Engineer: The target is the flagellar assembly factor FliW from Desulfovibrionaceae.

Target sequence: MTRLGEREISTDAILHFPRGLVGLEDKRVFTLLPVREGDSPFLLLQCVTDPGLGLLVADPYSFLDDYDVKIENPDRKALKVGNIRQLAILVTVTIPQDKPEDTTLNLQGPIVINTETKIGLQIPQTEAGYPTHFRPIGS

Starting binder: SAFYMPLEIRIVPERDENGNPIERTYVREIPFEDLTPEEQERYLNDIRYLERLADLLDGRGGRRR

In silico complex, binder last:
């Protein structure tokens, strides 16, 4: 019984994070995997070199209409952006034990991925005032 | 935000369609019955919480909580 079955991940599905992630600066090679069958805003951001290290992430636009991620020129250059449509944005998800209604998204630390170059950066949005514990399910 | 999916990950030297050397990454979920009891518990806890969250979000044609 498995959720993924046997799955081949091509070299084009491997994501490179030249700065790692905040708190995980030495983890630089990741892939995205489904965590549920079907259409879901949730994915697993899995470190390829550390099988025990996966982060639950989500498409923030499944929950928000007006989340504007600011990407300055040095980060655009690091991502090798040719076209803004190349970029995907993910945020980390925390599901508290026994209280899934209290799930939070870290909107201050979006993970930005150029889907063409396969380069990813986590780009803190500290000046915009986005919360680190946004609750997509009210209250 | 850590989420445990019990995976076997293999990086294998291969060649692409044009004969150029590449590395392919193969990812396979480890069957539940092949996990230790500790790994089974970790996996079931993480899955349980994700599925409860998904249930709360069910009815996706604009549903909000």
């Amino acid at each position: 019984m498995t959720r993924l079955g046997e799955r081949e991940i091509s070299t084009d599905a491997i994501l490179h994070f030249p700065r790692g992630l905040v708190g995980l600066e030495d983890k630089r090679v990741f892939t995205l995997l489904p965590v549920r069958e079907g259409d879901s805003p949730f994915l697993l951001l899995q470190c390829v070199t550390d099988p025990g290290l996966g982060l639950l992430v989500a498409d923030p636009y499944s929950f928000l209409d007006d989340y504007d991620v600011k990407i300055e020129n040095p980060d655009r250059k690091a991502l090798k952006v040719g076209n803004i449509r190349q970029l995907a944005i993910l945020v980390t998800v925390t599901i508290p034990q026994d209280k899934p209604e209290d799930t939070t998204l870290n909107l201050q630390g979006p993970i930005v991925i150029n889907t063409e170059t396969k380069i990813g950066l986590q780009i803190p949005q500290t000046e915009a005032g986005y919360p680190t514990h946004f609750r997509p399910i009210g209250s | 935000s850590a989420f445990y999916m019990p995976l076997e990950i293999r990086i294998v030297p291969e060649r692409d369609e044009n004969g150029n050397p590449i590395e392919r990454t193969y990812v396979r979920e480890i069957p539940f019955e092949d996990l230790t009891p500790e790994e089974q518990e970790r996996y079931l806890n993480d899955i349980r919480y994700l599925e409860r969250l998904a249930d709360l979000l069910d009815g996706r044609g604009g549903r909000r909580r």

Analyst: All structures and effects on binding here are computed predictions, not measurements.

Engineer: What does Y26F do to the starting binder?

Analyst: Predicted affinity rises sharply, and this candidate becomes the baseline. On the binder's second strand, Tyr26 only grazes target Arg7, Glu8 and Ile9, whereas phenylalanine rests against Glu6 and Glu8. Losing the hydroxyl may let the ring settle against their side-chain carbons.

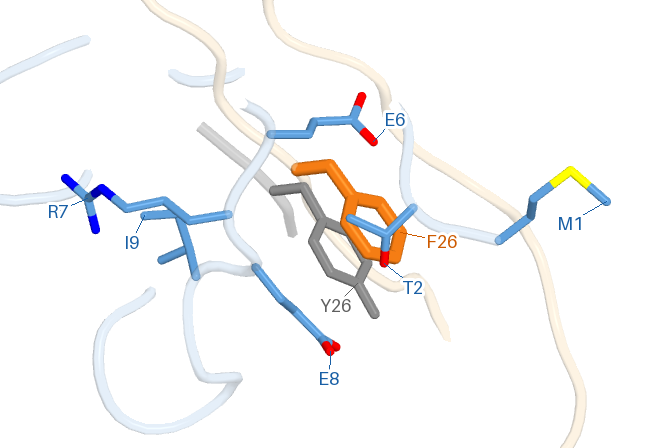
Y26F near target Glu6, Arg7 and Glu8, with the old side chain gray, the new one orange and target residues blue. Only one of the repeated predictions is pictured each time, with dashes for its possible hydrogen bonds; a bond that most other predictions lack is treated as absent in the text.

Engineer: What about L50F with L56W, both in the binder's helix?

Analyst: The pair scores below the baseline and is dropped. Phe50 keeps leucine's contacts and adds target Leu56. Trp56 stays against target Glu101 and Ile137 but loses Pro100, and binder Tyr49 loses its hydrogen bond to target Asp98. This candidate alone cannot separate the two edits.

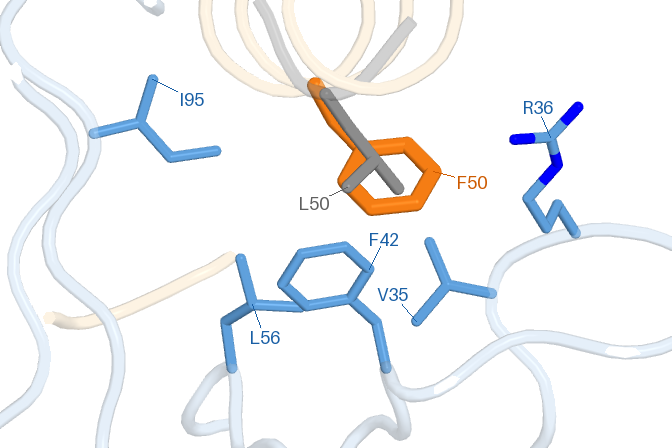
L50F among target Val35, Arg36, Phe42, Leu56 and Ile95.

Engineer: And L7F, on the first strand?

Analyst: It is predicted to bind far worse. Binder Leu7 lies against target Gln46, while the ring contacts Leu33 and Leu44 instead. Binder Ser1 also loses its backbone hydrogen bond to target Leu56, suggesting that the added bulk unsettles the binder's N-terminal segment.

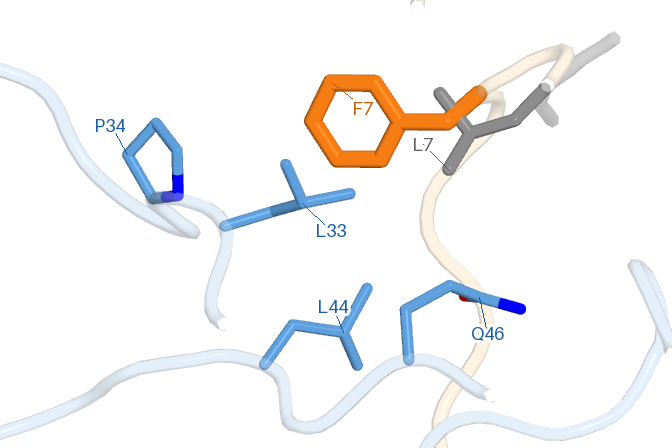
L7F with target Leu33, Leu44 and Gln46.

Engineer: How does T25I fare on the second strand?

Analyst: Predicted affinity is essentially unchanged, so Thr25 stays. Isoleucine preserves the backbone hydrogen bond with target Ile9 and adds nonpolar contacts with Ile14 and Val48, but the extra packing brings no evident benefit.

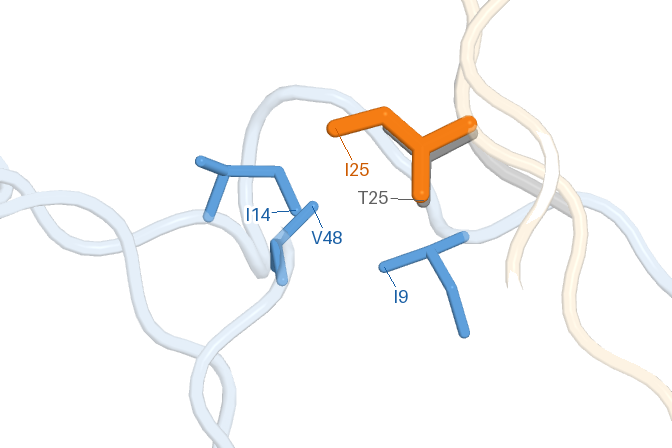
T25I beside target Ile9, Ile14 and Val48.

Engineer: What happens with L50E?

Analyst: Predicted affinity falls steeply. Glutamate forms a salt bridge with target Arg36 and a hydrogen bond to Ser40, but loses leucine's contact with Ile95. Binder Glu51 and Ala54 also let go of Arg36. Placing a charge against nonpolar target Val35 and Phe42 probably costs more than the new bonds repay.

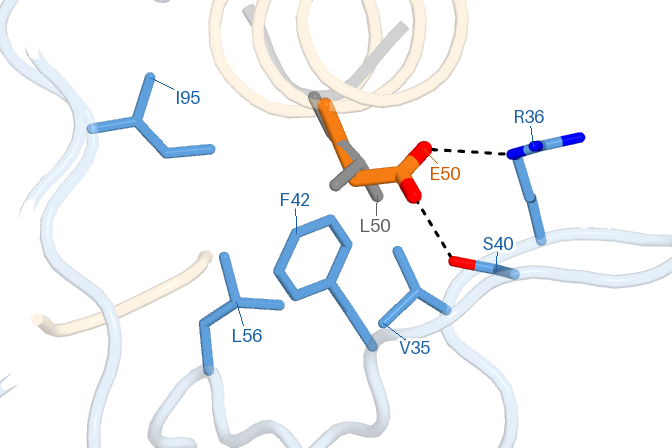
L50E with target Val35, Arg36, Ser40, Phe42 and Ile95.

Engineer: And M5I, in the N-terminal loop?

Analyst: That candidate is a poorer predicted binder. Binder Met5 spans target Val35 and Leu44, while isoleucine reaches only Leu44. Binder Phe3 loses Val35 too, so the shorter, branched side chain may fit this loop less well than flexible methionine.

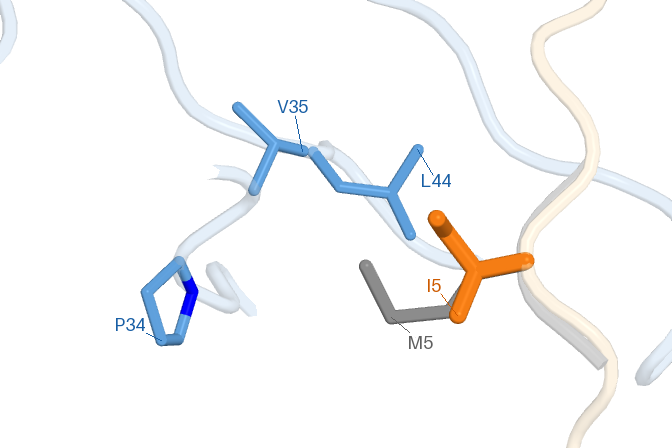
M5I near target Pro34, Val35 and Leu44.

Engineer: What about V27I together with L50F?

Analyst: The pair is superior by the score and becomes the baseline. On the second strand, Ile27 keeps valine's backbone bond to target Arg7 and contact with Ile9, adding packing against Arg7 and Leu33. Phe50 again reaches target Leu56. Both may fill nonpolar space more fully, though neither can be credited alone.

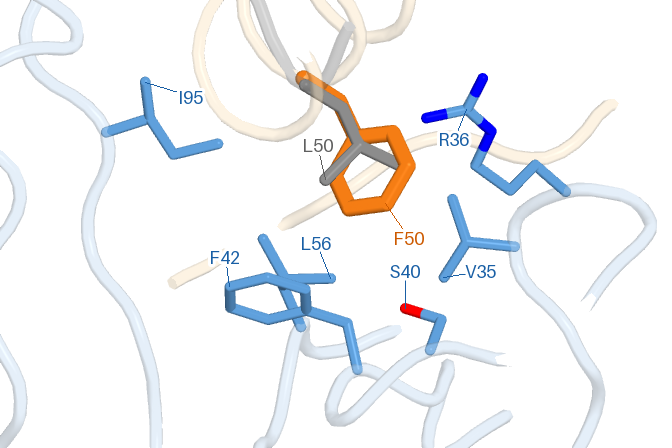
L50F surrounded by target Val35, Arg36, Phe42, Leu56 and Ile95.

Engineer: How does A2K compare?

Analyst: It scores about level with the baseline and is not kept. Ala2, in the binder's opening loop, only brushes target Gly54 and Leu55. Lysine reaches target Leu53, but that contact appears to add little.

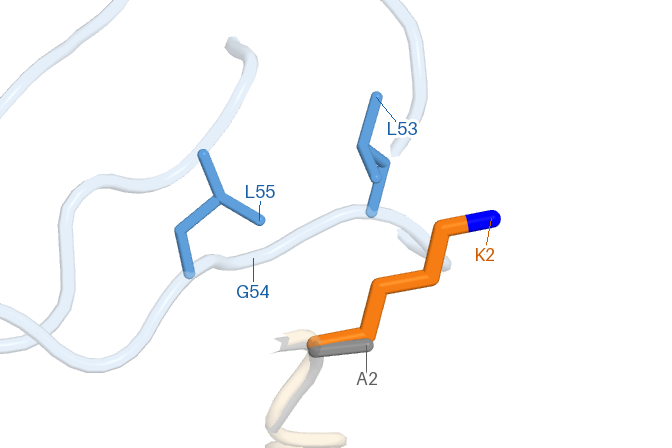
A2K beside target Leu53, Gly54 and Leu55.

Engineer: And I47R, in the helix?

Analyst: Predicted affinity rises, making this the baseline. Ile47 hardly meets target Val35, whereas the longer arginine donates a hydrogen bond to its backbone, plausibly anchoring the helix. Target Arg36 also switches its salt bridge from binder Glu51 to Asp58.

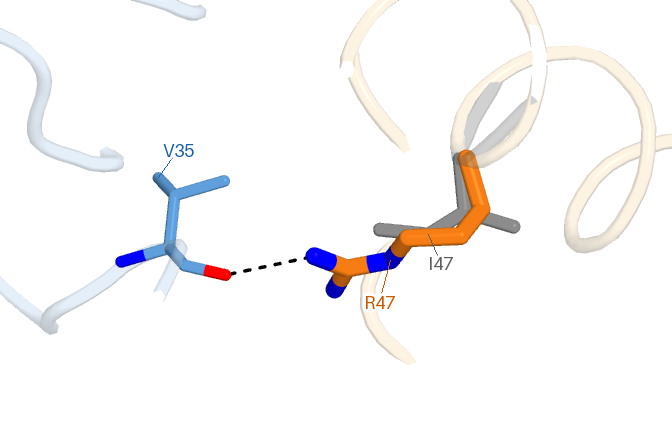
I47R next to target Val35.

Engineer: What do R28K and L53Q do together?

Analyst: They are inferior by the score. On the strand, Lys28 retains arginine's contacts with target Gly5 and Glu6. In the helix, Gln53 gains target Pro100 and a hydrogen bond to Thr103, but loses leucine's contact with Phe42. A polar amide may suit that nonpolar patch poorly, although the edits are not separated.

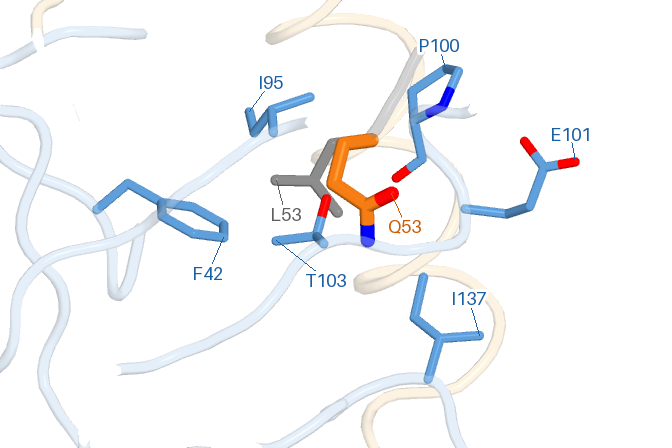
L53Q among target Phe42, Ile95, Pro100 and Thr103.

Engineer: What about T25I paired with D58E?

Analyst: Predicted affinity holds steady, and the baseline stays. Ile25 again adds target Val48, while Glu58, in the loop after the helix, keeps aspartate's salt bridge to target Arg36. Either acid seems able to reach that partner.

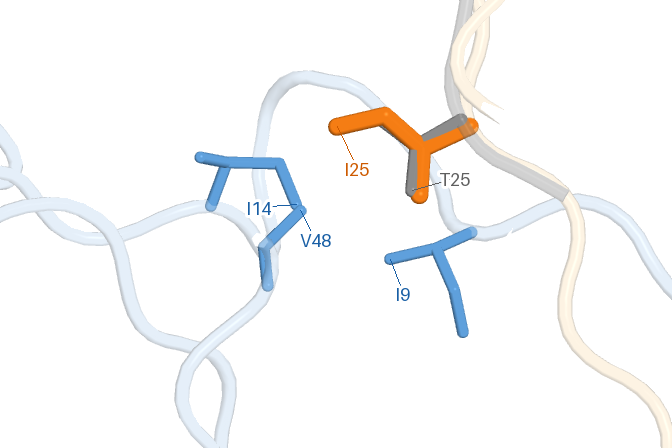
T25I with target Ile9, Ile14 and Val48.

Engineer: And F3I with R47Q?

Analyst: This candidate scores far below the baseline. In the opening loop, Ile3 keeps the backbone bond to target Gly54 and contacts with Leu44 and Leu56, but loses Val35. Gln47 gives up arginine's hydrogen bond and finds no lasting partner. Either loss could contribute.

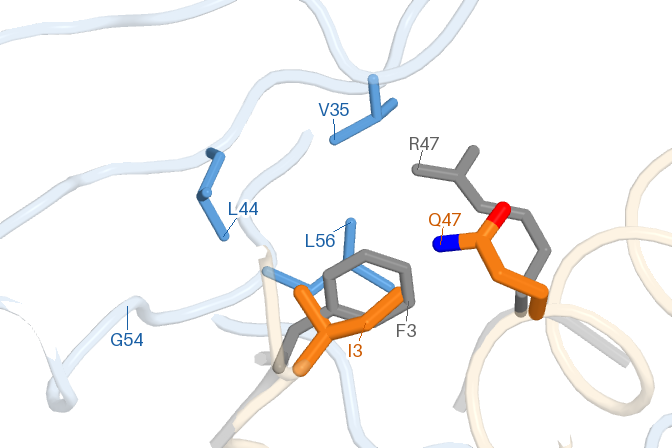
F3I and R47Q with target Val35, Leu44, Gly54 and Leu56.

Engineer: What does R24K do on the second strand?

Analyst: It is predicted to bind about as well, and Arg24 stays. The salt bridge to target Glu8 disappears, with lysine only skimming that residue. The bridge may be dispensable, or new interactions, including one between binder Arg52 and target Asp98, may compensate.

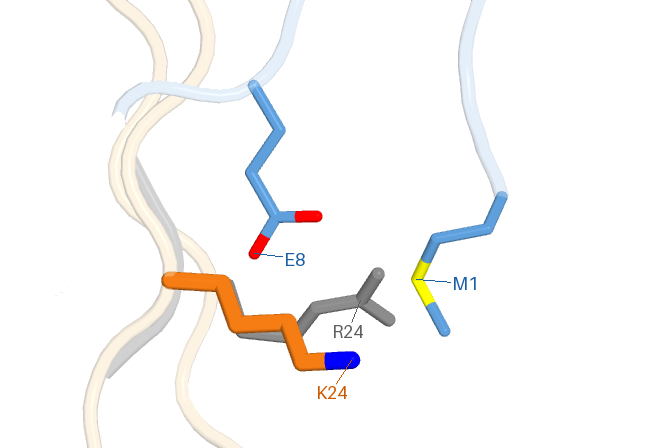
R24K near target Met1 and Glu8.

Engineer: How about F3V alone?

Analyst: It is a much poorer predicted binder. Valine retains target Leu56 but loses Val35, Leu44 and the backbone bond to Gly54. The phenylalanine ring probably both covers this nonpolar patch and holds the loop in position for backbone pairing.

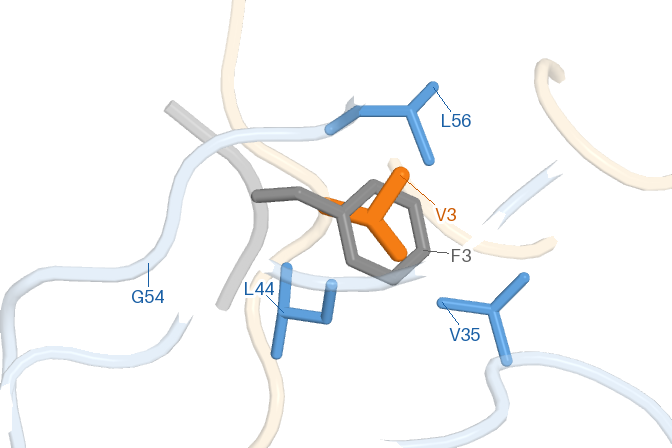
F3V beside target Val35, Leu44, Gly54 and Leu56.

Engineer: And F3L combined with F50Y?

Analyst: Predicted affinity falls. Both binder residues keep the same target partners, so the contacts do not explain the drop. Leucine's smaller surface or tyrosine's hydroxyl in nonpolar surroundings could be responsible.

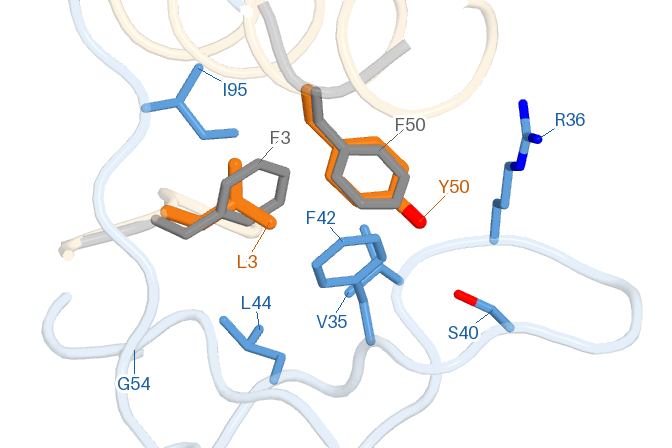
F3L and F50Y among target Val35, Arg36, Phe42, Leu44 and Ile95.

Engineer: What about R47Y with R52N, both in the helix?

Analyst: The pair is predicted to bind worse. Tyr47 loses arginine's bond to target Val35 and makes no stable contact, while Asn52 still touches target Pro100. Binder Leu57 also loses target Phe63. The missing hydrogen bond is a plausible cause, but neither edit is isolated.

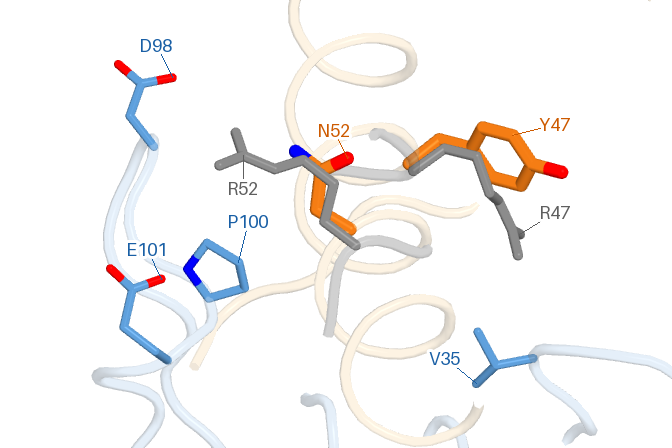
R47Y and R52N with target Val35, Asp98, Pro100 and Glu101.

Engineer: Which candidate is best overall?

Analyst: The one carrying Y26F, V27I, I47R and L50F. It scores far above the start, and its interface is predicted with confidence.

Final binder: SAFYMPLEIRIVPERDENGNPIERTFIREIPFEDLTPEEQERYLNDRRYFERLADLLDGRGGRRR

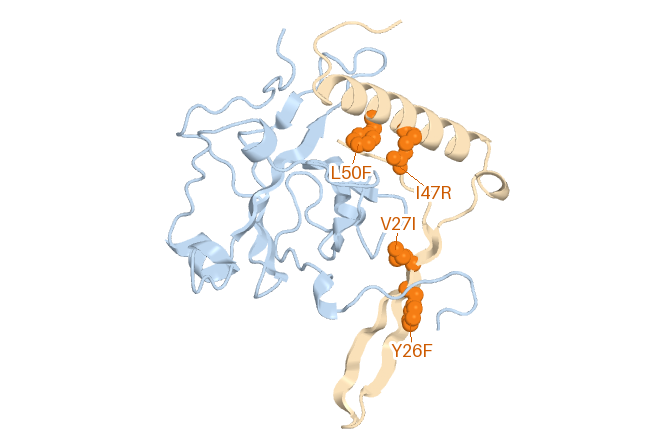
The whole final complex, with the target pale blue, the binder pale orange and side chains that differ from the start as orange spheres.

Engineer: What does this target want from a binder?

Analyst: The predictions favor well-fitted nonpolar side chains over target Val35, Phe42, Leu44, Leu56 and Ile95. On the binder, that means phenylalanine at position 3, methionine at 5 and a large hydrophobe at 50, probably with leucine at 53. Arginine at 47 adds a hydrogen bond to the target's backbone.

The binder's second strand pairs with target Arg7 and Ile9. There the predictions favor phenylalanine over tyrosine at 26, and isoleucine at 27 in combination with Phe50.

They argue against glutamate at binder position 50, valine at 3, isoleucine at 5 and phenylalanine in place of Leu7. The edits at 2, 24, 25 and 58 make little predicted difference, so an added contact alone is no reason to expect tighter binding.